Scientist: The target is a bacterial CBS domain-containing protein, with this sequence: MQEGPNMKANEIMTKDVLSVDENISVKEAVQIMAKHNVGALIVQTPKPTFGIFTQGDLVARVIAEGKDLEKTKIKDVMTETVQCAQAEDSIDELTKIMYEQNVRYLPVMDGRKLVGIISTTDLFRLTFRAAEGYQEEVI

The starting minibinder has 89 residues: MSKLKKLVRLLKRLAKFIKQEFKDAQKNYEIAEEVYQKNSSSSSSGSSGSDSKKSLLLILEILEGNMEKYEKPFDEVLKALKKVLEELE

A model of the two together, with the target as the first chain:
């Protein structure tokens, strides 16, 4: 039986990963992100790997550079080298990866298969619940 | 003992990370808002409007929502960390 911060990625991840075609425009991506209230999209590519488009990419690579939202395709501004977590990674390991790699979204892999995604806000909520429960047990 | 110390270490790491994330989220919003204001002042919109303005408003909404996602959890984590640290001493 695992305690608080020992929860695993596959226990906390969002399983319904929202993905899009690499050829959609930034405008279309923004509409999808807003509609689904998500800060990142998995991007399907012809390669065996996938990309990710985050709100950080949106600001740094689109907005700050003054790129046209309708004419710019996601493949031109997405993150191509995607840092991923493994299904069995603990909360502590996930937090370390996110901090050290400066990433806010971790796709979760089971072997080579994409099975979910975790955000920093997911980790914050779960860590807070663990701390809250632990304090009630001790106090 | 070691379990409580592990929790403290995790909470400290998360608190530091959340603080940086909140600052970054604020910066991102400010960048997008500046671009939105430039876009608004450089063009007049009719009824068929500028799709660019609608897209920029959606971006501001996304970024504002992201800031809100960090603000409350950050306060809660800090309160929890303070309480746990007081019990360790």
């Amino acid at each position: 039986m695992q305690e608080g911060p020992n929860m695993k990625a596959n226990e906390i991840m969002t399983k319904d990963v929202l993905s899009v075609d690499e050829n959609i425009s930034v405008k279309e991506a923004v509409q999808i992100m807003a509609k689904h209230n998500v800060g990142a999209l998995i991007v399907q590519t012809p390669k065996p790997t996938f990309g990710i488009f985050t709100q950080g990419d949106l600001v740094a690579r689109v907005i700050a550079e003054g790129k046209d939202l309708e004419k710019t395709k996601i493949k031109d501004v997405m993150t191509e080298t995607v840092q991923c977590a493994q299904a069995e990674d603990s909360i502590d390991e996930l937090t370390k990866i996110m901090y050290e790699q400066n990433v806010r979204y971790l796709p979760v892999m089971d072997g080579r298969k994409l099975v979910g995604i975790i955000s920093t806000t997911d980790l914050f909520r779960l860590t807070f619940r663990a701390a809250e429960g632990y304090q009630e047990e001790v106090i | 003992m070691s379990k409580l110390k592990k929790l403290v270490r995790l909470l400290k790491r998360l608190a530091k990370f959340i603080k940086q994330e909140f600052k970054d989220a604020q910066k991102n919003y400010e960048i997008a808002e500046e671009v939105y204001q430039k876009n608004s002042s450089s063009s007049s919109s009719g009824s068929s409007g500028s799709d660019s303005k609608k897209s920029l408003l959606l971006i501001l909404e996304i970024l504002e929502g992201n800031m809100e996602k960090y603000e409350k959890p950050f306060d809660e984590v800090l309160k929890a960390l303070k309480k746990v640290l007081e019990e360790l001493e």

Where do they meet?

Colleague: The binder's two helices lie along a mostly helical site. On the target, V30, V59, I63 and L69 form one hydrophobic patch, while M98, Y99, F124, F128 and Y134 line a longer one, bordered by a loop carrying R104. All structures and binding effects here are model predictions, not experimental findings. Each variant is compared with the baseline, the best design so far.

Scientist: Does L10D with E76Q give better affinity than the starting design?

Colleague: No, predicted affinity is about equal, so the baseline stays. Aspartate at binder position 10 loses leucine's contact with target T127, while Q76 rests against target F128 as the glutamate does. Neither that leucine contact nor that charge seems essential.

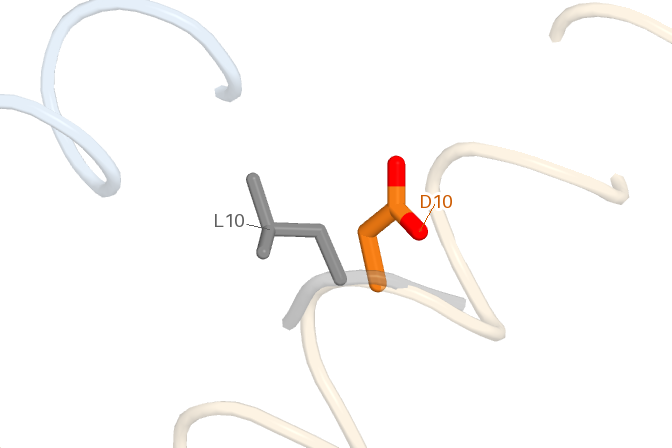
L10D, with no target residue near enough to draw; close-ups show old side chains in gray, new ones in orange and target residues in blue. Only one of the repeated predictions is pictured each time, with dashes for its possible hydrogen bonds; the text follows the consensus of the predictions, so the two can differ.

Scientist: Which direction does affinity move with K6R and E21S?

Colleague: Upward in the prediction, making this the baseline. On helix 1, E21 forms a salt bridge with target R104, and the smaller serine hydrogen-bonds to it instead. Binder P73 also comes against target F124. Position 6 has no lasting contact either way, so serine is the likelier cause, though the substitutions arrive together.

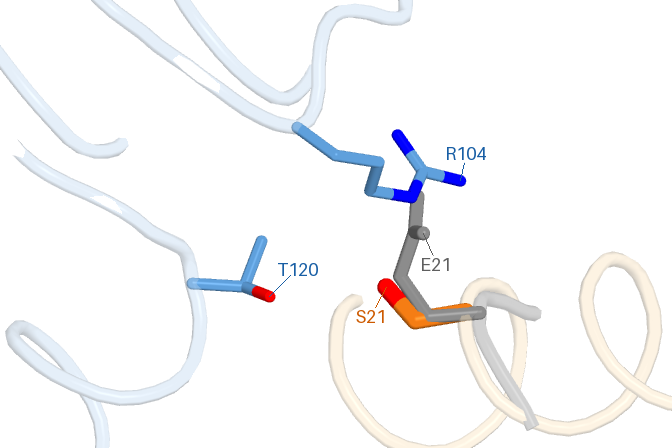
E21S with target R104 and T120.

Scientist: Suppose someone swaps in D51Y and E87D. Is that an upgrade?

Colleague: No, a predicted downgrade, and both are dropped. Binder D51 pairs with target K27 but sits near the like-charged E70. Tyrosine gives up that pairing to lie against target I63, G66, K67 and L69, hydrogen-bonding to the backbone of V62 and K67. Binder D87 only grazes target Y134. The new contacts look favorable, so they don't readily explain the decline.

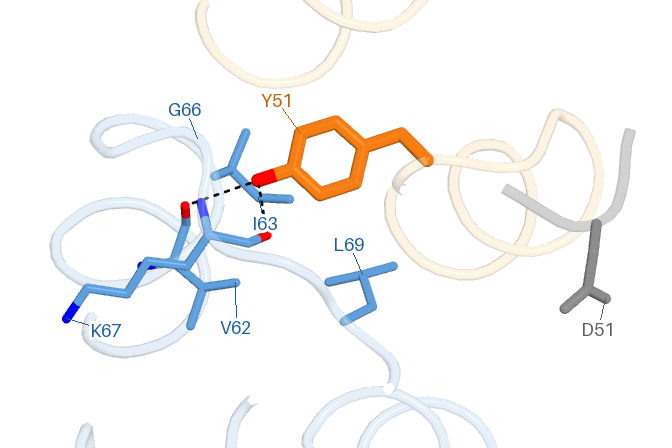
D51Y with target V62, I63, G66, K67 and L69.

Scientist: Does P73Y compromise binding?

Colleague: No, it's a predicted improvement and joins the baseline. Proline here in helix 2 touches target F124, whereas tyrosine reaches both F124 and T121. The aromatic ring probably covers more of this surface, and removing a proline may also steady the helix.

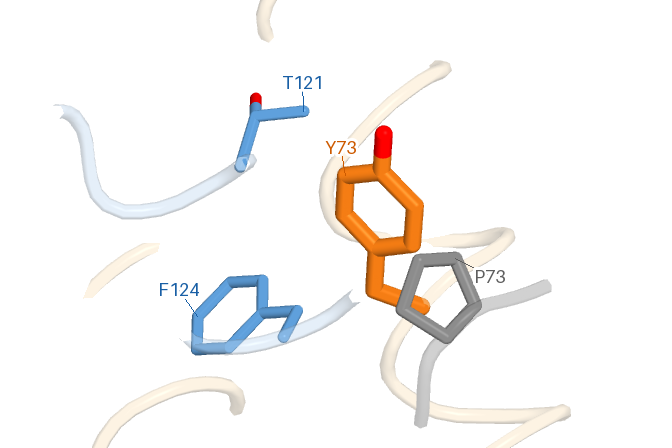
P73Y with target T121 and F124.

Scientist: Does the variant with F17L and S55T bind more tightly or more loosely?

Colleague: More tightly, by prediction, so both are kept. Binder L17 retains phenylalanine's contacts with target M98, Y99 and T120, trading R104 and F124 for T95. Nearby, binder Q20 now meets target Y99 and hydrogen-bonds to R104, perhaps because leucine leaves more room. On helix 2, S55 only brushes target K27 and L69, while threonine, with its extra methyl, settles against both and V30. Either substitution could be responsible.

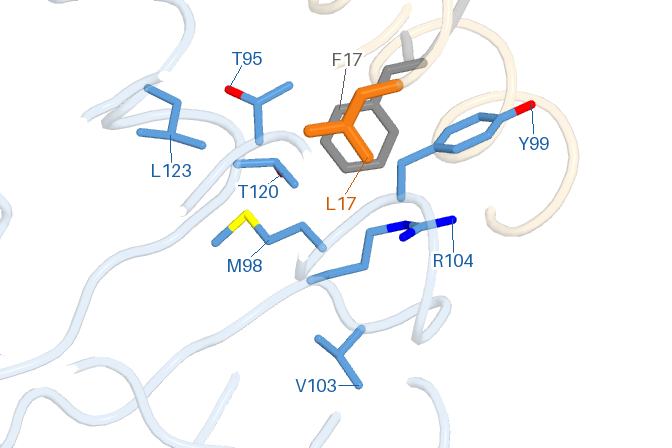
F17L with target T95, M98, Y99, R104 and T120.

Scientist: Does L4A give better affinity than the baseline?

Colleague: No, computed affinity is about equal, and leucine stays. Alanine, near the start of helix 1, still touches target Y134, and binder K3 gains a salt bridge with target E137. A large side chain seems unnecessary here.

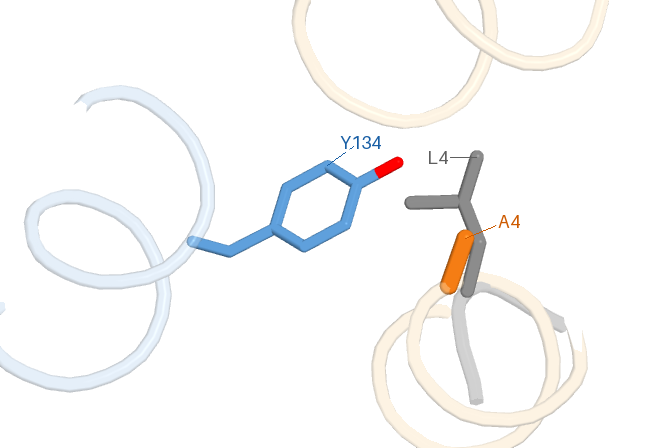
L4A with target Y134.

Scientist: Which way does affinity move with N28W?

Colleague: Sharply downward in the prediction, so it is discarded. Binder N28 sits against target V59, and tryptophan extends to Q55 and G56 as well. Meanwhile, binder I62 and L63 lose target Q55, and binder T55 loses target K27. The bulky ring on helix 1 probably crowds helix 2 out of position.

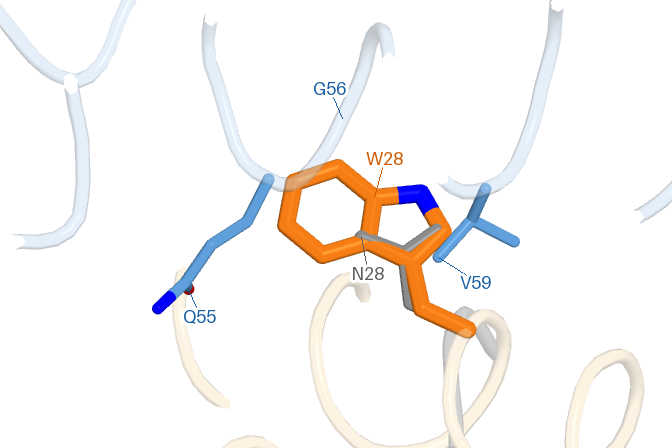
N28W with target Q55, G56 and V59.

Scientist: Would S52N be an upgrade?

Colleague: No, more of a wash in the model, leaving the baseline unchanged. Serine and asparagine at this spot on helix 2 both just skim target L69, so the exchange of small polar residues has little to act on.

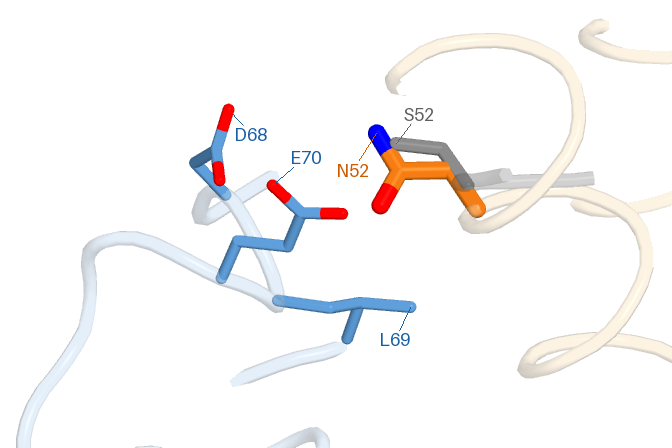
S52N with target D68, L69 and E70.

Scientist: Do Q20E and D51S compromise binding?

Colleague: No, predicted binding matches the baseline, which stands. Binder E20 loses glutamine's hydrogen bond to target R104 and makes only glancing contact with it and Y99, despite its complementary charge. Binder S51 hydrogen-bonds to target K27 and E70, replacing both a salt bridge and a repulsion. Gains and losses may cancel.

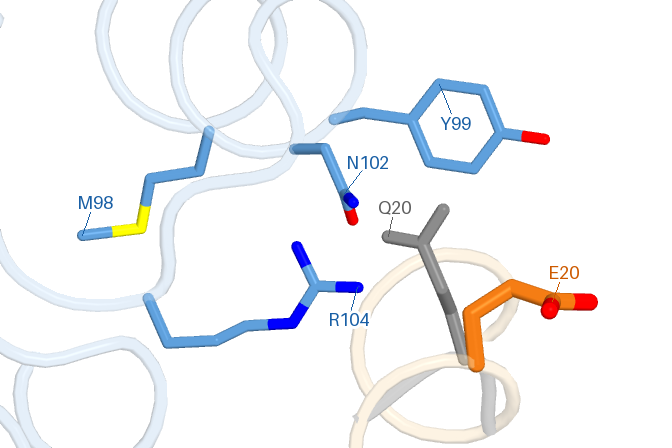
Q20E with target M98, Y99, N102 and R104.

Scientist: With D51S and K69M, is binding tighter or looser?

Colleague: Neither; it is expected to bind about as well, so neither is adopted. Serine again bonds to target K27 and E70, suggesting that the aspartate's salt bridge is replaceable. Binder M69 lies against target T121 as lysine does, so the positive charge seems dispensable too.

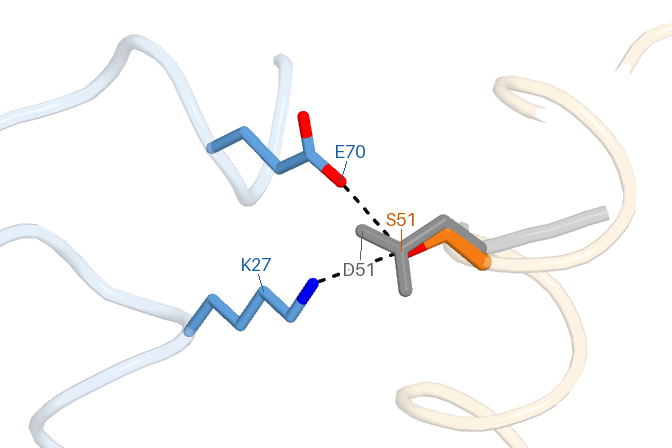
D51S with target K27 and E70.

Scientist: Does E76R give better affinity?

Colleague: No, modelled affinity is about equal, and glutamate remains. Arginine keeps this helix 2 position's contact with target F128 and adds a salt bridge to E132. Surface salt bridges often gain little because water competes for both charges, which may apply here.

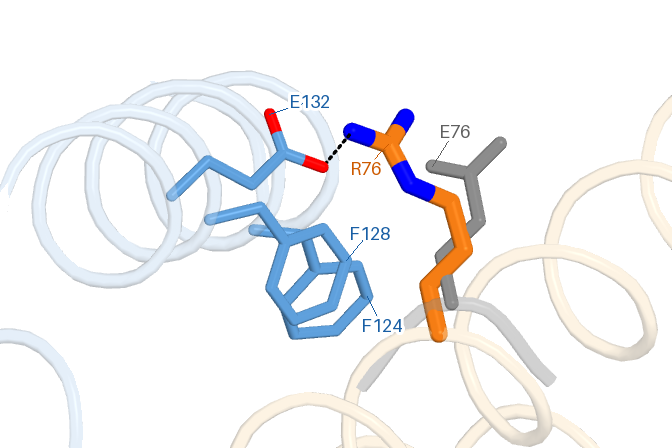
E76R with target F124, F128 and E132.

Scientist: Where does affinity go with A80L?

Colleague: Nowhere; the prediction stays put, as does the baseline. Binder A80 has no persistent contact at this stage, and leucine reaches only target E132, a charged partner that probably offers a hydrophobic side chain little.

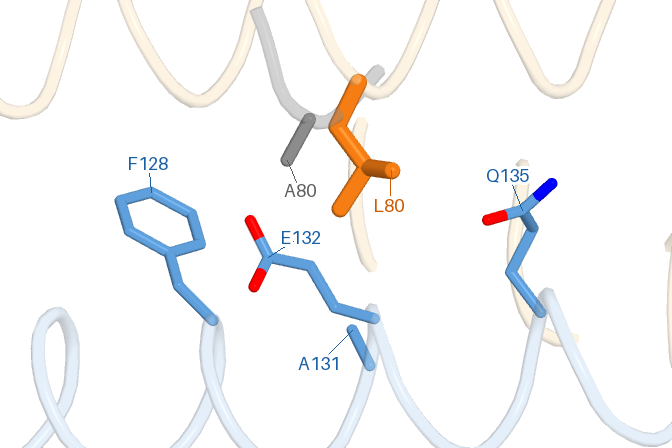
A80L with target F128, A131, E132 and Q135.

Scientist: Suppose the binder takes L58I. Is that an upgrade?

Colleague: No, the model calls it a wash, so leucine stays. Binder L58 spans target V30, Q31 and A34, while isoleucine, branching closer to the backbone, holds only V30. Those outer contacts apparently add little.

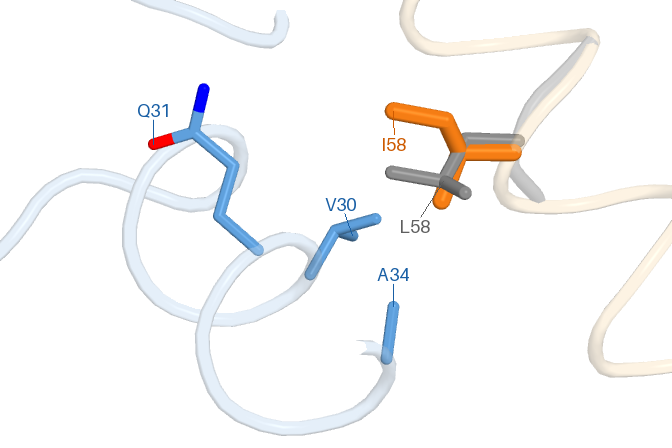
L58I with target V30, Q31 and A34.

Scientist: Do S52N, A80M and V84L together compromise binding?

Colleague: No, predicted binding improves, and all three enter the baseline. Binder A80 and V84, late in helix 2, make no lasting contacts. Now M80 stretches across target F128, A131, E132 and Q135, and L84 meets Y134 and Q135. Binder K69 also gains a hydrogen bond to target T121. N52 still only skims target L69 and is neutral alone, so the longer hydrophobic side chains probably supply the gain, though their shares can't be separated.

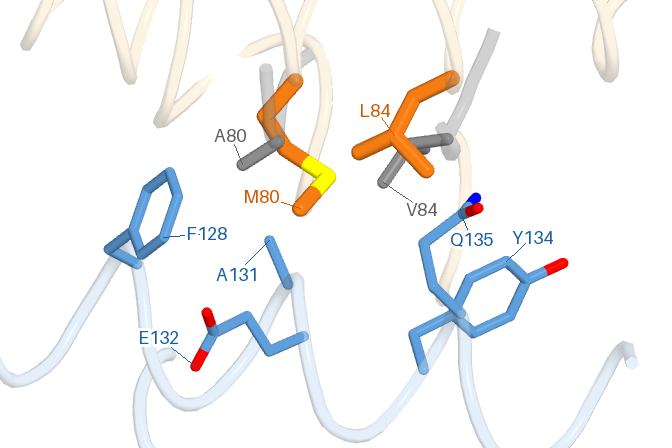
A80M and V84L with target F128, A131, E132, Y134 and Q135.

Scientist: Does the variant with Q20E, L57E and E76Q bind more tightly or more loosely?

Colleague: Neither; computed binding is about the same, and the baseline holds. Binder E20 still touches target Y99 but loses glutamine's hydrogen bonds to the Y99 backbone and R104. Position 57 stays clear of the target, and Q76 keeps the contacts with target F124 and F128. Those hydrogen bonds seem less important than they look.

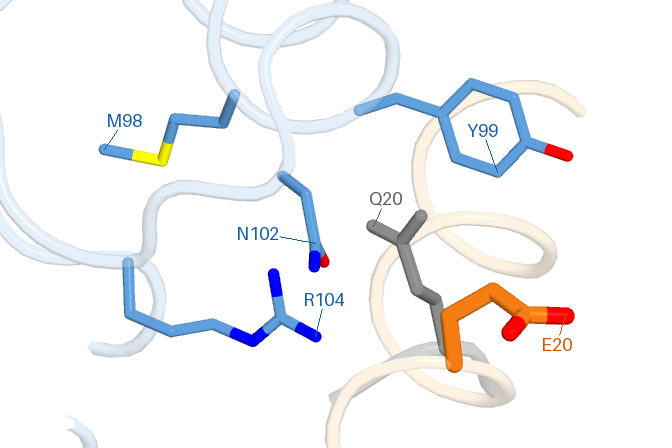
Q20E with target M98, Y99, N102 and R104.

Scientist: Does L10N with N28W give better affinity?

Colleague: No, predicted affinity is poorer, so both are set aside. Binder L10 now lies against target P5 and D92, and asparagine trades that for a hydrogen bond to D92. Tryptophan again covers target Q55, G56 and V59, while binder T55 loses target K27 and binder Q20 loses its hydrogen bonds. Given its effect alone, tryptophan is the likelier cause.

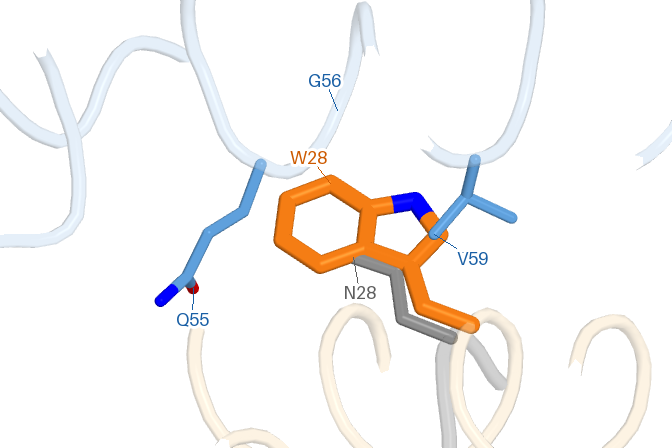
N28W with target Q55, G56 and V59.

Scientist: Which design comes out best overall?

Colleague: The one carrying K6R, F17L, E21S, S52N, S55T, P73Y, A80M and V84L. It is predicted to bind far better than the start, with a confidently modelled interface: MSKLKRLVRLLKRLAKLIKQSFKDAQKNYEIAEEVYQKNSSSSSSGSSGSDNKKTLLLILEILEGNMEKYEKYFDEVLKMLKKLLEELE

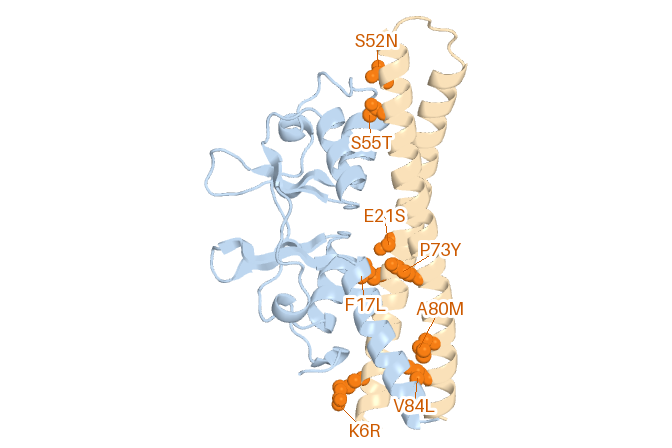
The final complex, with the target pale blue, the binder pale orange and side chains that differ from the start as orange spheres.

Scientist: What does this target want from a binder?

Colleague: The predictions favor well-fitted hydrophobic coverage. The clearest case is tyrosine at binder position 73, against target T121 and F124. Supported only in combinations are leucine at 17 by target M98 and Y99, threonine at 55 by target K27 and L69, and methionine at 80 with leucine at 84 along the target helix from F128 to Q135.

Target R104 is met by a small hydrogen-bonding serine at binder position 21 and an aspartate at 24. That aspartate is never varied, nor are binder L7, L14, I31, I59, I62 and L63, which provide much of the hydrophobic contact, so their importance is inferred from structure alone.

Binder positions 4, 20 and 76 appear tolerant, and an extra salt bridge at 76 brings no predicted gain. The predictions disfavor tyrosine at 51 combined with aspartate at 87. Above all, they favor keeping a modest side chain such as asparagine at 28, where tryptophan seems to disrupt the fit around target Q55.